Side-chain edits in a nanobody designed against CEMIP

The target is a segment of human CEMIP (UniProt Q8WUJ3).

Target sequence: NDFAYIEVDGKKYPSSEDGIQVVVIDGNQGRVVSHTSFRNSILQGIPWQLFNYVATIPDNSIVLMASKGRYVSRGPWTRVLEKLGADRGLKLKEQMAFVGFKGSFRPIWVTLDTEDHKAKIFQVVPIPVVKKKKL

Starting nanobody, numbered sequentially rather than by an antibody scheme: QVQLVESGGGLVQPGGSLRLSCAASGFTFSDHDMIWVRQAPGKGPEWIAYIYDSGDTKRDDSTKGRFTISRDNAKNTLYLQMTSLKPEDTALYYCYRGWSEKSWHEVRGPGTQVTVSS

A model of the two together, with the target as the first chain:
Amino acid sequence: NDFAYIEVDGKKYPSSEDGIQVVVIDGNQGRVVSHTSFRNSILQGIPWQLFNYVATIPDNSIVLMASKGRYVSRGPWTRVLEKLGADRGLKLKEQMAFVGFKGSFRPIWVTLDTEDHKAKIFQVVPIPVVKKKKL
Amino acid sequence: QVQLVESGGGLVQPGGSLRLSCAASGFTFSDHDMIWVRQAPGKGPEWIAYIYDSGDTKRDDSTKGRFTISRDNAKNTLYLQMTSLKPEDTALYYCYRGWSEKSWHEVRGPGTQVTVSS
């Protein structure tokens, strides 16, 4: 799927380059506080930019990720999915969508959808955690 | 004082084997995931194998099981056992410190050259 975006409460956050895109939502207020993309050149090596970015996400944050185009679906960068609540050892397919959480617990709404053609998650996140929606 | 030093590279004929080592110092080795990466001339870096602090591993499918990553936490050493070497494996091989709860710096060694040529 060459068209990818993340949508939160009606607002779309598109991606311009192949790779992954990340949207961070403050879990206390429900506001998008960050939208960042990581192109394949970052994902192929040791992705210190991505590692540092995730490390600086405040606790109690909702973290949305979605693939764009032919993204790098394997390698060290996928470790951050596990840190945000994904199961270890899952294999990513040609497309992915992810709703994760930065914090000391793992909410039941943490979800990874990965498919060869289209990956999509639509989800309402309950109070005190902000509603969020995905591609 | 954080340091990684690779060794064990060299010239080998196709079909041969090498074992690379990476000696770590200046940090708590057992708290970190570790990674082998290679870079051939004119190409970007390519990860080969990843080992968790638990000892579990991931590897890139491109090596088709020919390369095995392992670690010895008592010796602060990371290993890469390479077998059935091919000319396309010619590259500079780097040891990288991976994820930990406190990893804020890229830490790698200077690399060890592997050349596969008849």

Every structure and outcome here comes from computation, and none from a laboratory measurement.

Q: The binder's D33, in CDR1, forms a salt bridge with the target's R79. How does D33Q affect binding?

A: Very unfavourably: predicted binding suffers greatly, and the mutant cannot be placed reliably on the target. Glutamine has no charge, so losing the salt bridge is the likely cause. The starting design remains the running best.

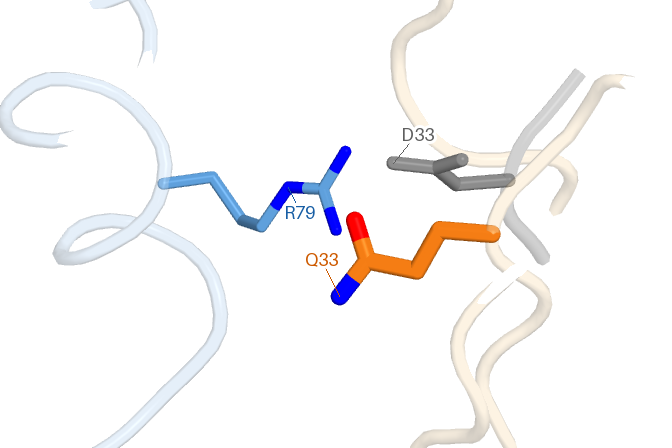
D33Q beside target R79, with the old side chain gray, the new one orange and target residues blue. The close-ups each come from a single predicted structure, whose polar contacts are dashed; the text follows the consensus of the predictions, so the two can differ.

Q: What does Y96I do to the binder, whose Y96 rests against the target's I46 at the base of CDR3?

A: It impairs predicted binding, and no dependable pose emerges. Isoleucine branches close to the backbone and may fit this spot less well than tyrosine. The edit is dropped.

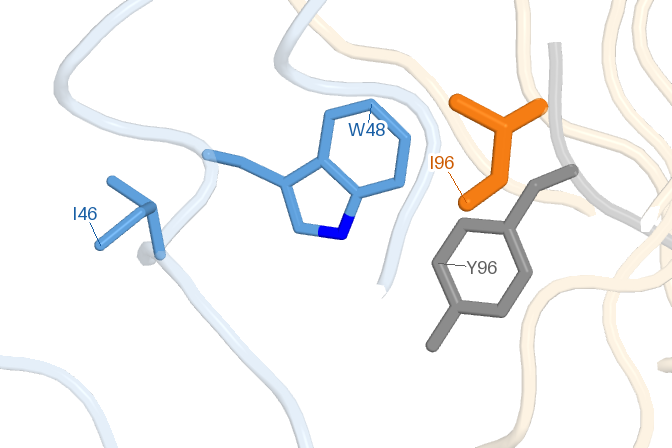
Y96I with target I46 and W48.

Q: Does Y96A, which trims that same I46-contacting tyrosine to a methyl group, enhance affinity over the running best?

A: Yes, predicted affinity is enhanced, and Y96A is carried forward. Alanine makes no consistent target contact here, and binder I35 leaves target I46. However, binder W99 gains target A55 and V80, and binder S54 hydrogen-bonds to target R88. A small, unbranched residue may let the surrounding loops settle more closely.

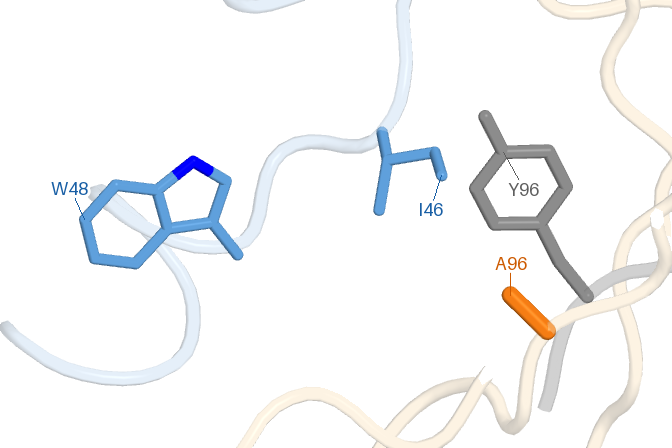
Y96A with target I46 and W48.

Q: In CDR2, binder K58 hydrogen-bonds to target T78, while binder A96 has no regular partner. What is the effect of K58N together with A96F?

A: Unfavourable: modelled binding suffers, and neither edit is kept. N58 hydrogen-bonds to target R74 and F96 meets target I46, but the binder shifts, losing contacts that include its D56 salt bridge to target R88. Renewed bulk at 96 could be responsible, though the two edits cannot be separated.

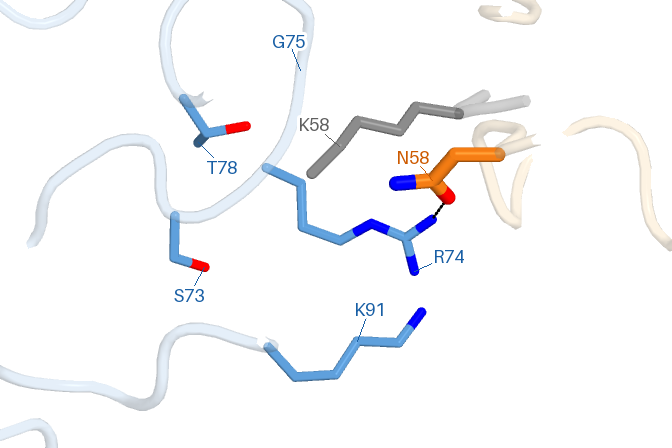
K58N with target S73, R74, G75, T78 and K91.

Q: Binder Y50 lies against target P76 and R79, and binder K58 bonds to target T78. What do Y50G and K58I do together?

A: They severely impair predicted binding, leave no trustworthy pose and are discarded. Glycine removes an aromatic surface and isoleucine cannot make lysine's hydrogen bond, so either may contribute.

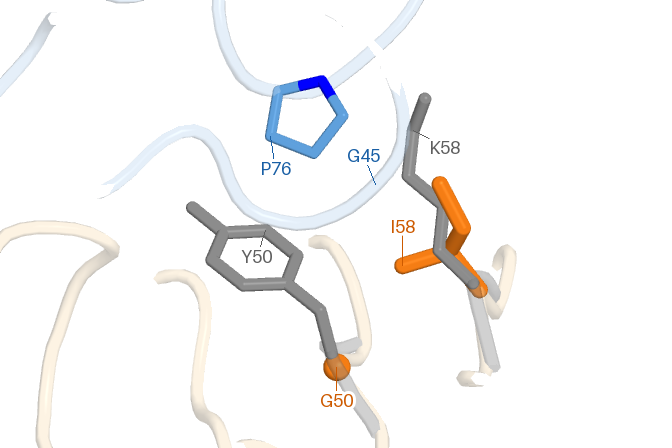
Y50G and K58I with target G45 and P76, the old binder laid onto the new pose.

Q: Does Y50W alone, enlarging the binder ring that touches target P76 and R79, enhance affinity?

A: No, computed affinity is greatly diminished, and the binder's placement becomes uncertain. The space may suit tyrosine's shape but not the larger indole. Y50 stays.

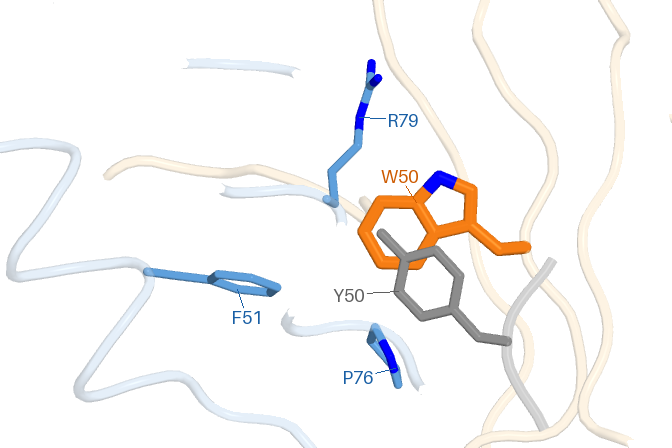
Y50W with target F51, P76 and R79.

Q: Binder K58 still bonds to target T78, and CDR3's E106 has no stable contact in the running best. How does pairing K58M with E106D affect binding?

A: Favourably: predicted binding improves, and both edits join Y96A. M58 lies against target G75, D106 meets target W48, and binder E101 gains a salt bridge to target K83. The shorter acid may help seat CDR3, but the credit belongs to the pair.

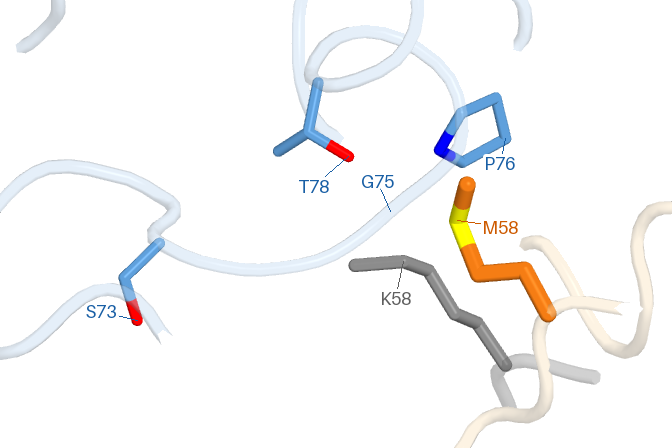
K58M with target S73, G75, P76 and T78.

Q: What does D33W do, putting a large ring where the binder has a salt bridge to target R79?

A: It leaves predicted binding about unchanged, so D33 stays. W33 covers target F51, P76 and R79, while binder W99 loses target V54 and A55. The new packing may roughly repay the lost charge pair and other contacts.

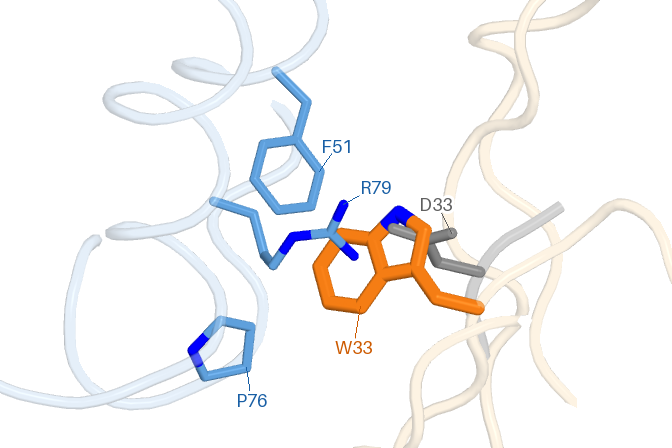
D33W with target F51, P76 and R79.

Q: Binder W104, in CDR3, only grazes target W48 and N52. Does the W104F mutant show enhanced affinity?

A: No, modelled affinity is comparable, and the edit is not kept. F104 sits against target N52, and binder H105 gains hydrogen bonds to that residue, but binder D61 loses its salt bridge to target R74. These changes may cancel out.

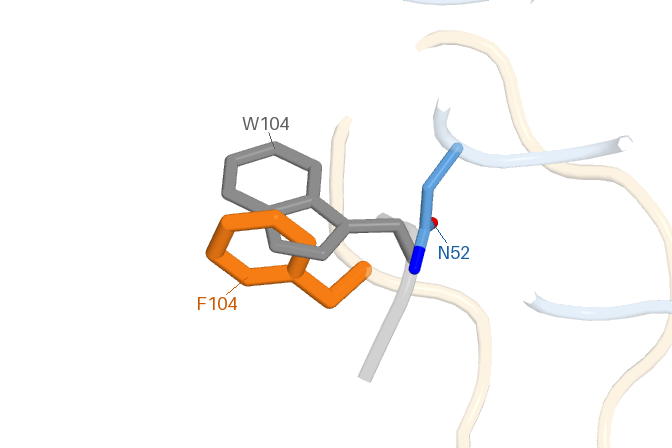
W104F with target N52.

Q: What is the effect of W104Y, which replaces the same tryptophan at the fringe of target W48 and N52?

A: Favourable: computed binding improves, and this mutant becomes the running best. Y104 presses against target W48 and makes a backbone hydrogen bond with target N52, while binder D60 gains a salt bridge to target R74. Since phenylalanine brings no gain, the hydroxyl probably matters, though the contacts do not show how.

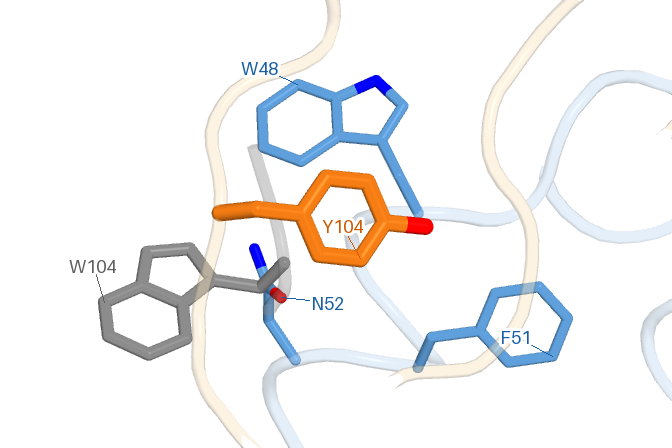
W104Y with target W48, F51 and N52.

Q: Binder E101 pairs with target K83, and binder D106 touches target W48. What do E101Q and D106I do to binding?

A: They sharply impair predicted binding and are dropped. Q101 only brushes K83. I106 still touches W48, but binder Y104 no longer does, and binder D60 loses target R74. The missing charge at 101 is a plausible cause, although neither edit is tested alone.

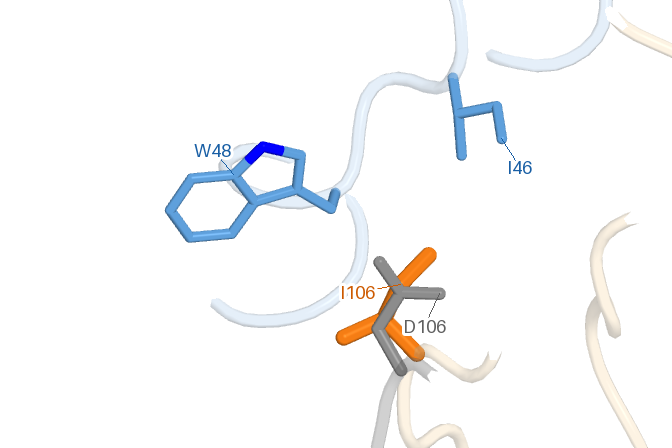
D106I with target I46 and W48, the old binder laid onto the new pose.

Q: Does D33N, swapping the binder acid that pairs with target R79 for a similarly sized amide, enhance affinity?

A: No, expected affinity is greatly diminished, with no reliable pose, so D33 is retained. Asparagine keeps the shape but not the charge. It seems that neither amide can replace the salt bridge, whereas tryptophan compensates through broad packing.

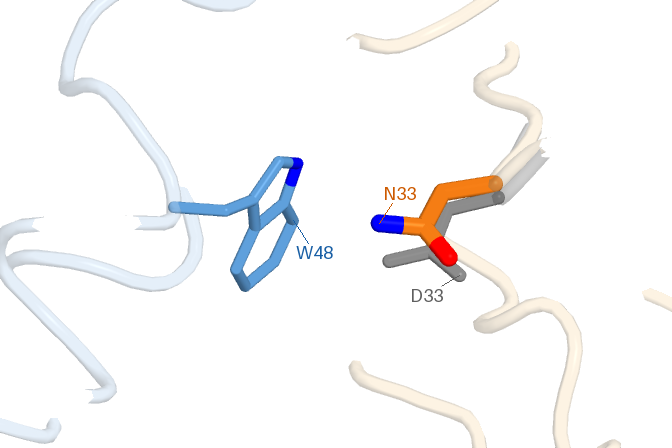
D33N with target W48, the old binder laid onto the new pose.

Q: Binder W99, in CDR3, nestles among target F51, V54, A55, R79, V80 and K83. How does W99F affect binding?

A: Probably unfavourably: predicted binding appears to suffer, and W99 stays. F99 touches the same residues, but its smaller ring may fill this largely nonpolar space between helices less completely. Elsewhere, binder D53 gains a salt bridge to target R79 as binder D60 loses its own to target R74.

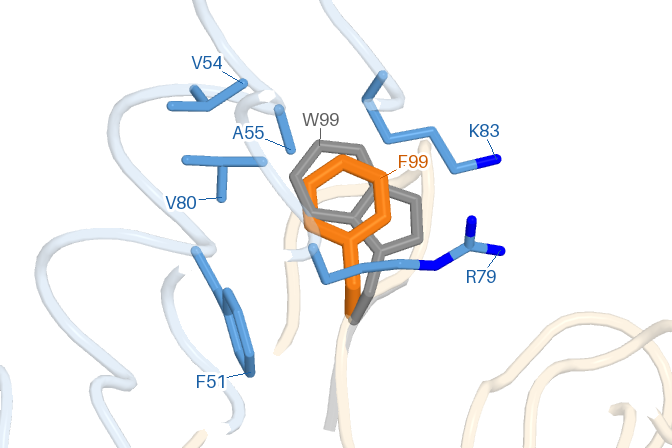
W99F with target F51, V54, A55, R79, V80 and K83.

Q: What does D106F do, placing an aromatic ring where the binder's aspartate meets target W48?

A: It impairs modelled binding and is not kept. F106 reaches both I46 and W48 on the target, yet the binder loses Y104's hydrogen bond to N52, W99's contact with V80 and D60's salt bridge to R74. The added bulk may gain local packing at the expense of the wider fit.

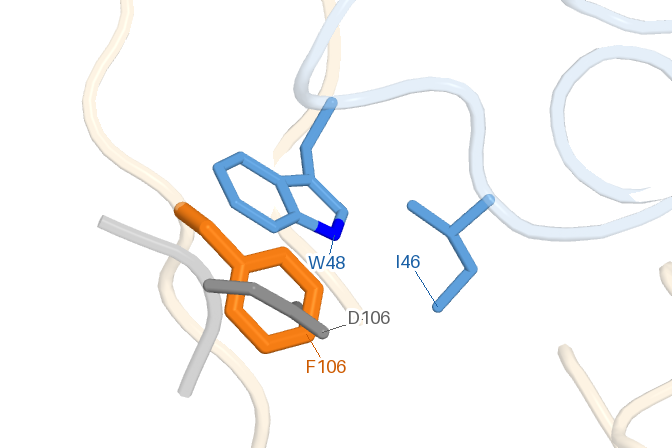
D106F with target I46 and W48.

The best design overall carries K58M, Y96A, W104Y and E106D. Its predicted binding is far better than that of the starting design, and its interface is modelled with moderate confidence.

Final sequence: QVQLVESGGGLVQPGGSLRLSCAASGFTFSDHDMIWVRQAPGKGPEWIAYIYDSGDTMRDDSTKGRFTISRDNAKNTLYLQMTSLKPEDTALYYCARGWSEKSYHDVRGPGTQVTVSS

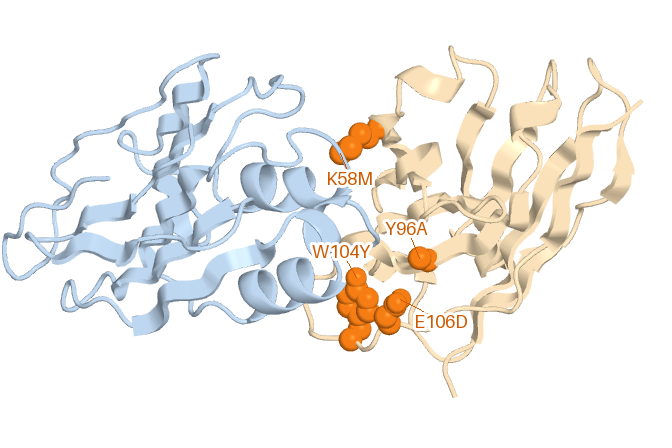
The whole final complex, with the target pale blue, the binder pale orange and side chains that differ from the start as orange spheres.

Against this target, the predictions favour a binder that combines aromatic packing with acids facing the target's basic residues. Binder D33 pairs with target R79, and likewise D56 with R88, D60 and D61 with R74, and E101 with K83. The binder's W99 fills the patch around target F51 and V80, its W47 and Y50 cover target P76, and its Y52 hydrogen-bonds to target E82.

Near target I46, W48 and N52, the predictions favour a small alanine at binder position 96, tyrosine at 104 and a short acid at 106, the last introduced only alongside methionine at 58. They disfavour neutral amides at 33, tryptophan at 50, isoleucine at 96, phenylalanine at 106 and probably a smaller ring at 99, as well as the pairs K58N with A96F, Y50G with K58I, and E101Q with D106I.